# Design review: a nanobody against the cwc22 MI domain

The starting design was a nanobody modelled against a largely helical surface on the MI domain of the pre-mRNA-splicing factor cwc22 from Aspergillus fumigatus.

Target sequence: NLRRTIYLTIMSSIDFEECCHKLMKISLPPGLEPELPSMIIECCSQERTYSKFYGLIGERFAKINRLWSDLFEAAFAKYYDTIHRYETNRLRNIARFFGHMLSTDAIGWHVMSVIHL

Starting nanobody: EVQLVESGGGLVQPGGSLTLSCAASGFTFSKSHMAWYRQAPGKKRELVAGIESNGRTYYMDSVKGRFTISRDNAKNSVYLQMNSLRAEDTAVYYCARLTVSPDDYEIYEHWGQGTLVTVSS

Folding the sequences together gives this model.
């Protein structure tokens, strides 16, 4: 299925440039575009420690097309609702992924509006 | 050492206006993202408005059209103009610096001491 195809593409790629090229070739059915940001973040979360590889992939996609930056911004809101429930390496990797995206202006800082302290 | 000092809070009638100021030091202000948060009694601290280093602004829905955030990089200051104030705007308002560390990509927040705004008839 689509998620498995994305997963295998990410895991088989030598670097982020190759990964992005391969991912851009995947035919995404209309309405399933969110599967791509979801799988990038999921793969990132499963790493032992944060890998810049994932931030670079997310940054590239978000800067190519507003569709992708919008979807990553929506993913920020989704993961933040659960972020304080995770005190694991997974949560740290996700937070660092989004930190990368913010620091490179790949997504807008307005996503911080979902944070309540 | 990062320092953020808010001023301009006070008592104001509904429909009134106030301007909050925040004086910043200890970091490169012109390259920082700044925001205003507020905390009403018994509630969680919430974002009110933010301004990116490039001047782009964003607001929570309930203050759009009433509040304006701005910055003056020459004075290392950020401002919040609050118009058409309502009782529900009563809160302690905090100036914040938002940054991402290049070493670990984590988001860091630095807070001021806060300034009280009371909207009461």
């Amino acid at each position: 299925n689509l998620r498995r195809t994305i997963y295998l593409t990410i895991m088989s790629s030598i670097d982020f440039e190759e990964c992005c090229h391969k991912l851009m070739k995947i035919s995404l059915p209309p309405g399933l575009e969110p599967e791509l940001p979801s799988m990038i973040i999921e793969c990132c979360s499963q790493e032992r420690t944060y890998s810049k590889f994932y931030g670079l992939i997310g940054e590239r996609f978000a800067k190519i097309n507003r569709l992708w930056s919008d979807l990553f911004e929506a993913a920020f809101a989704k993961y933040y609702d659960t972020i304080h429930r995770y005190e694991t390496n997974r949560l740290r990797n996700i937070a660092r992924f989004f930190g990368h995206m913010l620091s490179t202006d790949a997504i807008g800082w307005h996503v911080m509006s979902v944070i309540h302290l | 050492e990062v320092q953020l000092v808010e001023s301009g809070g006070g008592l104001v009638q509904p429909g009134g206006s106030l301007t909050l100021s925040c004086a910043a030091s200890g970091f490169t202000f012109s390259k920082s993202h700044m925001a205003w948060y507020r905390q009403a009694p018994g509630k969680k601290r919430e974002l009110v408005a933010g301004i990116e280093s490039n001047g782009r602004t964003y607001y929570m829905d309930s203050v759009k059209g009433r509040f304006t955030i701005s910055r003056d990089n020459a004075k290392n200051s950020v401002y919040l103009q609050m118009n058409s104030l309502r009782a529900e705007d009563t809160a302690v308002y905090y100036c914040a610096r938002l940054t991402v560390s290049p070493d670990d990509y984590e988001i860091y927040e630095h807070w001021g001491q806060g300034t009280l705004v009371t909207v009461s008839s």

Residues are numbered sequentially along each chain, not by an antibody scheme. The binder's H33, E52, Y58, L98 and V100, drawn from all three CDR loops, gathered around the target's W109. Further along CDR3, Y105 lay against target Y50, K52, R96 and H100, while D104 and E106 held target R96 through a backbone hydrogen bond and a salt bridge, respectively. The binder's framework met target S113 and L117.

Nothing here was measured: all structures were computed, and the effect of each change was deduced from how the predicted interface was rated. Each round began from the best design so far, called the parent sequence.

## Round 1: L98W and T99S

The CDR3 changes L98W and T99S were together predicted to be helpful, and both entered the parent sequence. L98 had rested against target W109, whereas the larger tryptophan reached both W109 and M112. Position 99 only grazed W109 before and after. Nearby, binder Y105 and I107 gained contact with target G99, and I107 lost M112. Broader nonpolar coverage by W98 is a plausible explanation, although the two changes were not separated.

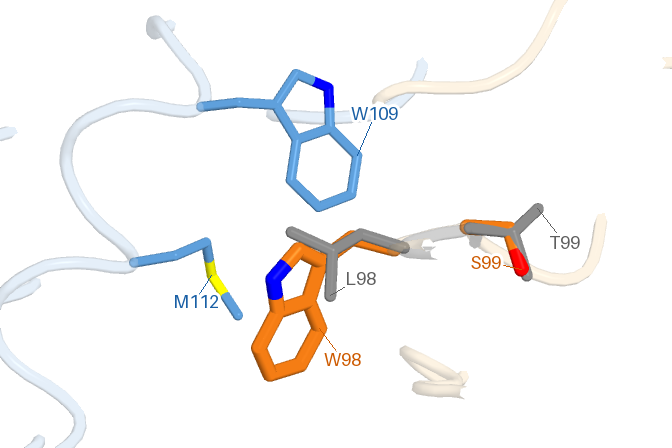
L98W and T99S beside target W109 and M112, with old side chains in gray, new ones in orange and target residues in blue. Throughout, dashed lines are the polar contacts of just the one model drawn; a bond that most other predictions lack is treated as absent in the text.

## Round 2: D104R and I107H

Combining D104R with I107H in CDR3 was predicted to be very harmful, and the pair was dropped. In the parent sequence, D104 made a backbone hydrogen bond to target R96, and I107 touched target G99. The variant could not be placed reliably. An arginine near R96 may have been repelled, or histidine may have been too polar to replace isoleucine.

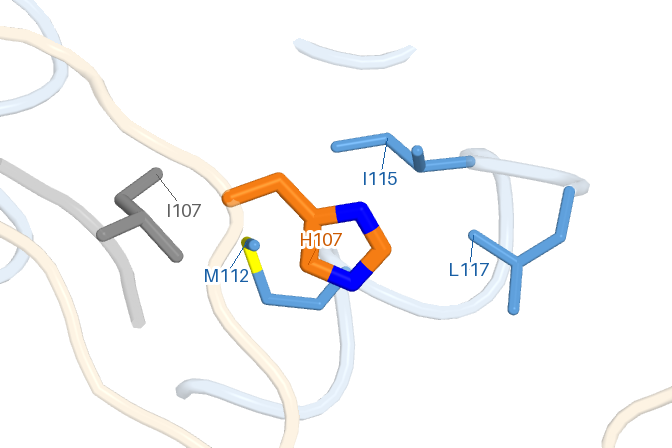
I107H with target M112, I115 and L117, the old binder superimposed on the new pose.

## Round 3: W98D

On its own, W98D was predicted to be strongly harmful, so tryptophan stayed. Its ring had covered target W109 and M112, and with aspartate no dependable binding arrangement emerged. A small, charged side chain probably could not replace that surface and would be costly to bury between nonpolar neighbours.

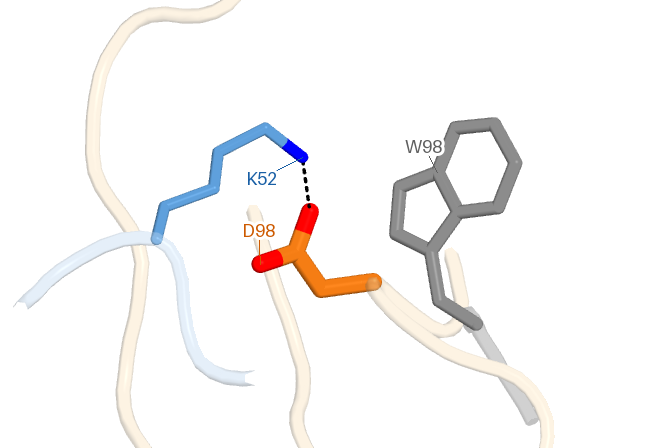
W98D with target K52, the old binder overlaid on the new pose.

## Round 4: Y58F and P102K

Y58F in CDR2 and P102K in CDR3 were predicted to be helpful as a pair and were carried forward. Phenylalanine kept the tyrosine's contacts with target W109 and H110 while shedding its hydroxyl. Neither residue at position 102 had a consistent partner on the target. In the framework, Y37 gained target L117 and M60 gained target S113, while K44 lost a contact with target H116. The less polar ring may have let the framework settle differently, but this round alone could not assign credit.

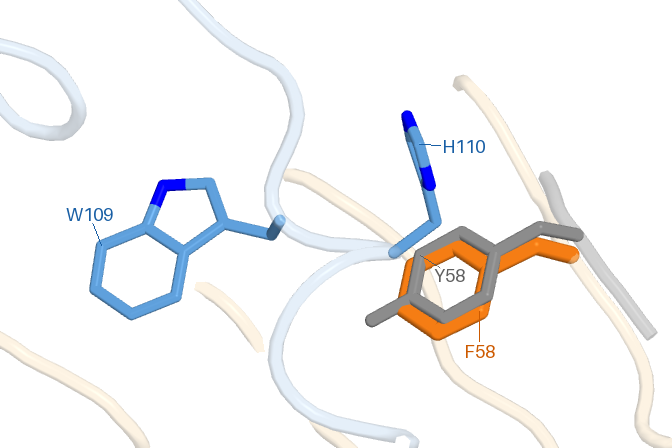
Y58F next to target W109 and H110.

## Round 5: E52F and Y105S

E52F in CDR2, made with Y105S in CDR3, was predicted to be highly harmful, and neither was kept. E52 had leaned on target W109 and hydrogen-bonded to its backbone, while Y105 had spanned target Y50, K52, R96, G99 and H100. The new complex was too uncertain to interpret. Losing either the hydrogen bond or the broad aromatic contact could have been responsible.

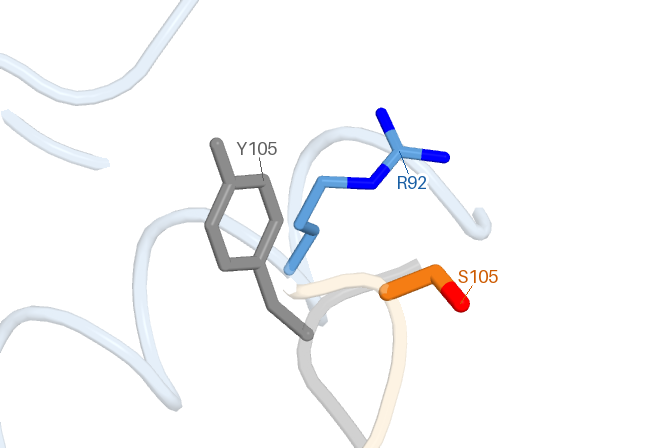
Y105S with target R92, the old binder laid over the new pose.

## Round 6: H33L and E52H

Pairing H33L in CDR1 with E52H was predicted to be very harmful, leaving the parent sequence unchanged. Both original residues had touched target W109 and formed hydrogen bonds with it, and the variant had no trustworthy placement. Leucine's side chain cannot hydrogen-bond, and histidine differs from glutamate in reach and charge, so the polar contacts around W109 may have been disrupted.

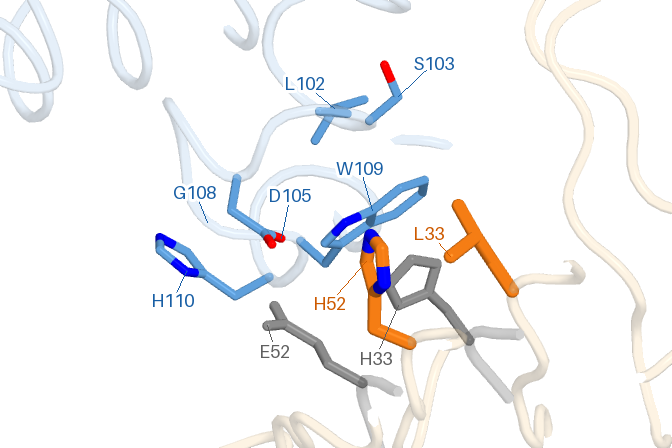
H33L and E52H among target L102, S103, D105, G108, W109 and H110.

## Round 7: H33R and F58Y

H33R together with the reversion F58Y was predicted to be severely harmful and was discarded. H33 had hydrogen-bonded to target W109, and F58 had lain against W109 and H110. Their replacements' contacts could not be established. Arginine may have been too long for the space histidine occupied, though the change at position 58 could also have contributed.

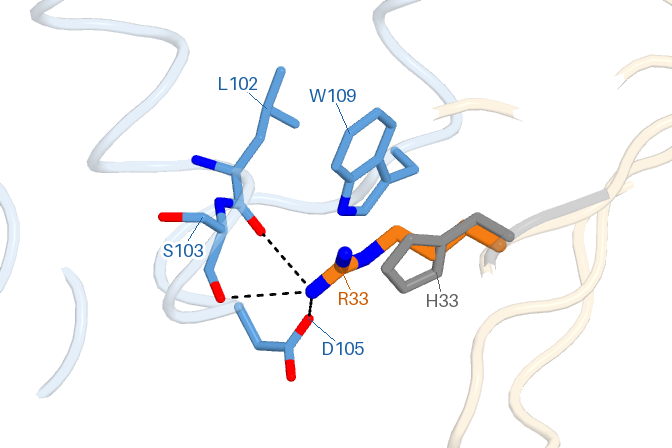
H33R with target L102, S103, D105 and W109.

## Round 8: F58Y

Made alone, F58Y was predicted to be harmful, and phenylalanine was retained. Tyrosine still touched target W109 and H110 and added a hydrogen bond to the W109 backbone. Binder W98 also reached target I115, and binder R45 traded its packing against target L117 for a backbone hydrogen bond. However, the framework contacts from Y37 to L117 and from M60 to S113 disappeared.

The extra hydrogen bonds apparently did not make up for the lost packing. This result supported a contribution from Y58F in round 4, and its smaller penalty suggested that H33R had added to the damage in round 7.

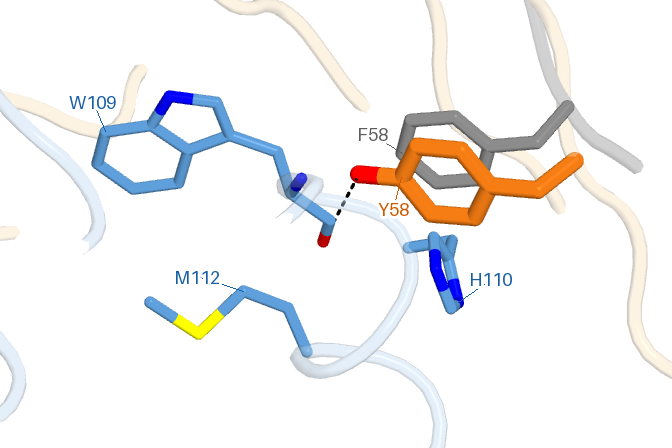
F58Y alongside target W109, H110 and M112.

## Round 9: E52D and I107L

The conservative changes E52D and I107L were predicted to be harmful and were not adopted. The shorter aspartate still touched target W109 but lost the hydrogen bond to its backbone. I107 had contacted target G99, L102 and W109, whereas leucine contacted W109 and M112. Binder F58 gained target S113, while L47 lost it and R45 lost target L117. Side-chain length or branching therefore seemed to matter even with the chemistry preserved, though either change could have carried the cost.

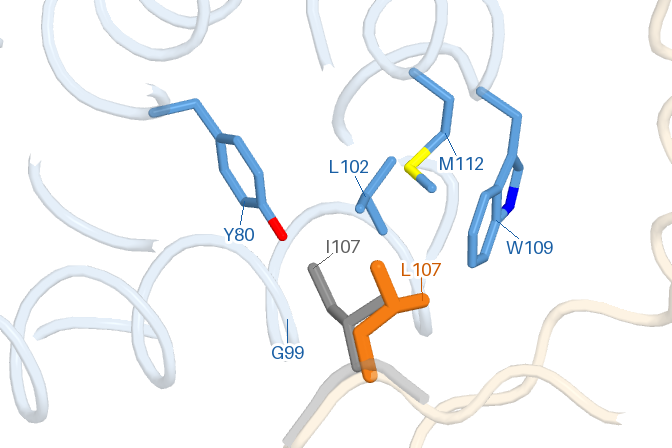
I107L with target Y80, G99, L102, W109 and M112.

## Round 10: F58Y and W98L

Restoring two starting residues through F58Y and W98L was predicted to be harmful, so the parent sequence stood. Both positions kept their target partners: W109 and H110 for residue 58, and W109 and M112 for residue 98. Binder I107 gained target Y80, and R45 formed a backbone hydrogen bond with target L117, but the framework packing of Y37, R45 and M60 was lost. F58Y alone had produced the same losses, leaving the role of leucine unclear.

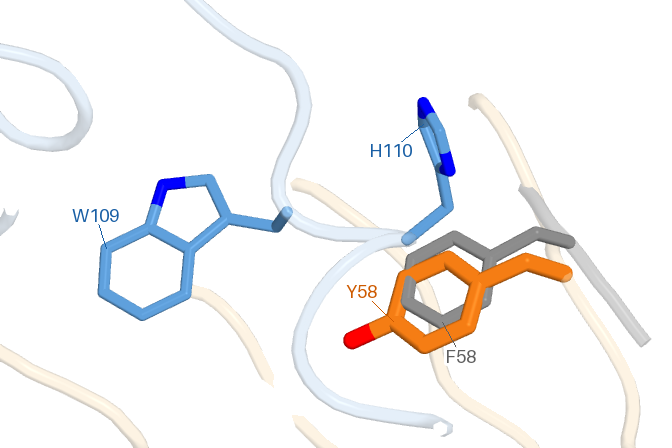
F58Y beside target W109 and H110.

## Round 11: R56S and W98L

R56S in CDR2 plus W98L was predicted to be harmful, and both were set aside. Position 56 made no lasting target contact as either residue. Leucine at 98 kept target W109 but lost M112, which binder L47 picked up. Binder Y37 and R45 again lost their packing on target L117, as did M60 on S113. The pattern suggested a benefit from the larger ring at 98, although an indirect effect of R56S could not be excluded.

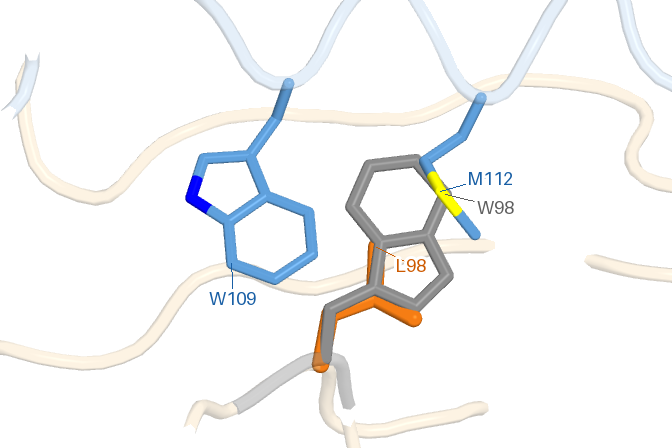
W98L with target W109 and M112.

## Round 12: V100Q

The single CDR3 change V100Q was predicted to be very harmful, and valine remained. It had nestled against target G99, S103 and W109, while the glutamine variant found no convincing position on the target. A longer, polar side chain probably fitted poorly where a compact one had closely approached the helix.

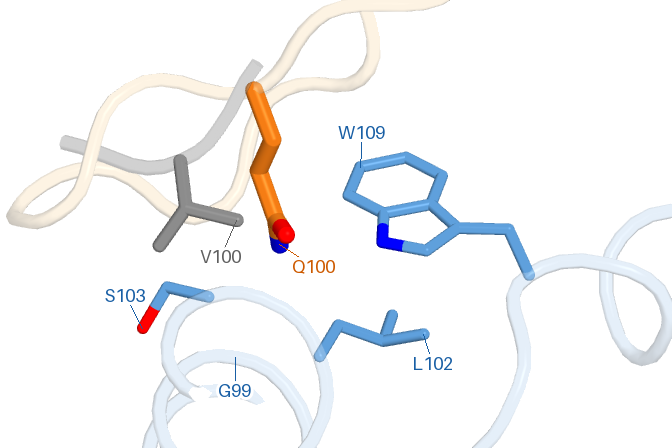
V100Q among target G99, L102, S103 and W109.

## Round 13: E52F and F58V

Within CDR2, E52F and F58V were predicted to be strongly harmful and were rejected. They removed both the glutamate that bonded to the backbone of target W109 and the ring that covered W109 and H110. No reliable complex resulted. E52F had also appeared in round 5, but it was never tested alone, so its share of the harm remained uncertain.

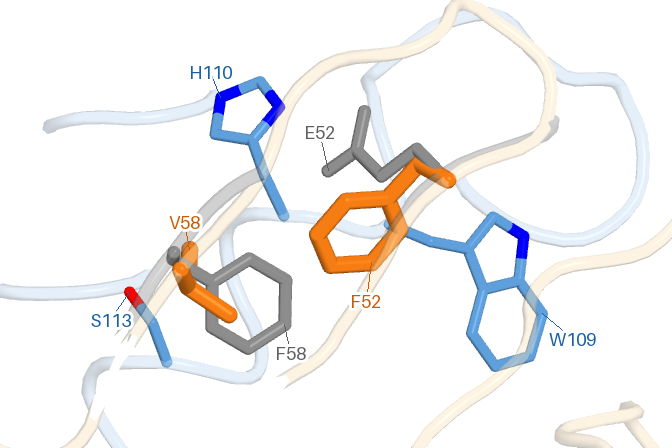
E52F and F58V with target W109, H110 and S113, the old binder superimposed on the new pose.

## Round 14: Y108E

Y108E in CDR3 was predicted to be helpful and joined the parent sequence. Neither tyrosine nor glutamate held a consistent contact with the target, so the contacts did not explain the gain.

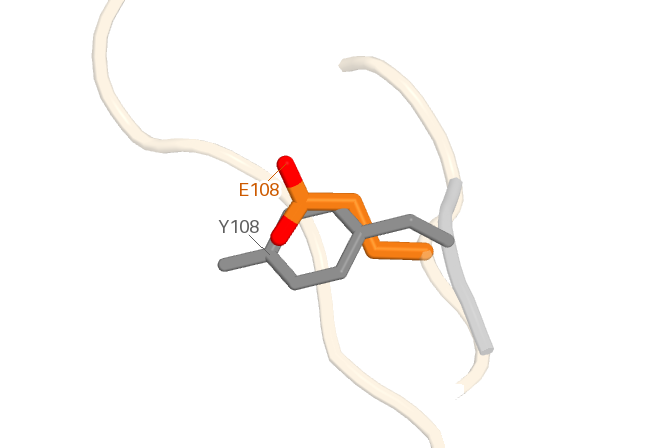
Y108E, with no target residue near enough to be drawn.

## What this target wants from a binder

The best design came from round 14 and carried Y58F, L98W, T99S, P102K and Y108E. It was predicted to be far better than the start, although confidence in its interface was only moderate.

Final nanobody: EVQLVESGGGLVQPGGSLTLSCAASGFTFSKSHMAWYRQAPGKKRELVAGIESNGRTFYMDSVKGRFTISRDNAKNSVYLQMNSLRAEDTAVYYCARWSVSKDDYEIEEHWGQGTLVTVSS

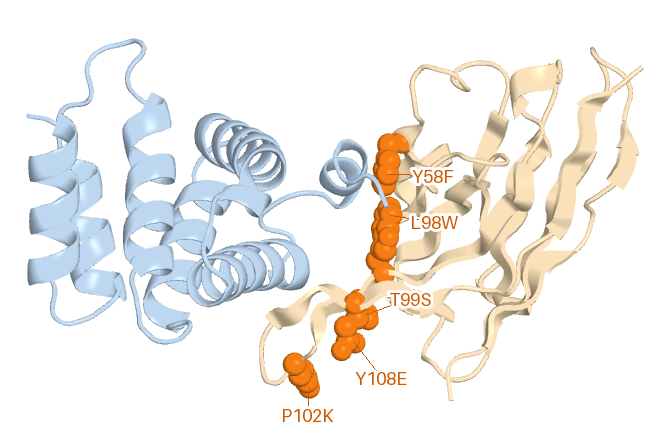
The whole final complex, with the target in pale blue, the binder in pale orange and side chains that differ from the start as orange spheres.

The predictions favored enclosing target W109 with both polar and nonpolar side chains. On the binder, that meant histidine at 33 and glutamate at 52 for hydrogen bonds, phenylalanine rather than tyrosine at 58, a large aromatic residue at 98 that also reached target M112, and a compact valine at 100. The best design also kept Y105 and I107 against the helix around target G99, D104 and E106 at target R96, and framework packing on target S113 and L117.

The evidence was most direct at binder positions 58, 98 and 100, where single changes argued against an added hydroxyl, a negative charge and a longer polar side chain, respectively. The predictions also disfavored the replacements tried at 33, 52, 104, 105 and 107, but those came only in pairs, so their individual requirements remained less certain.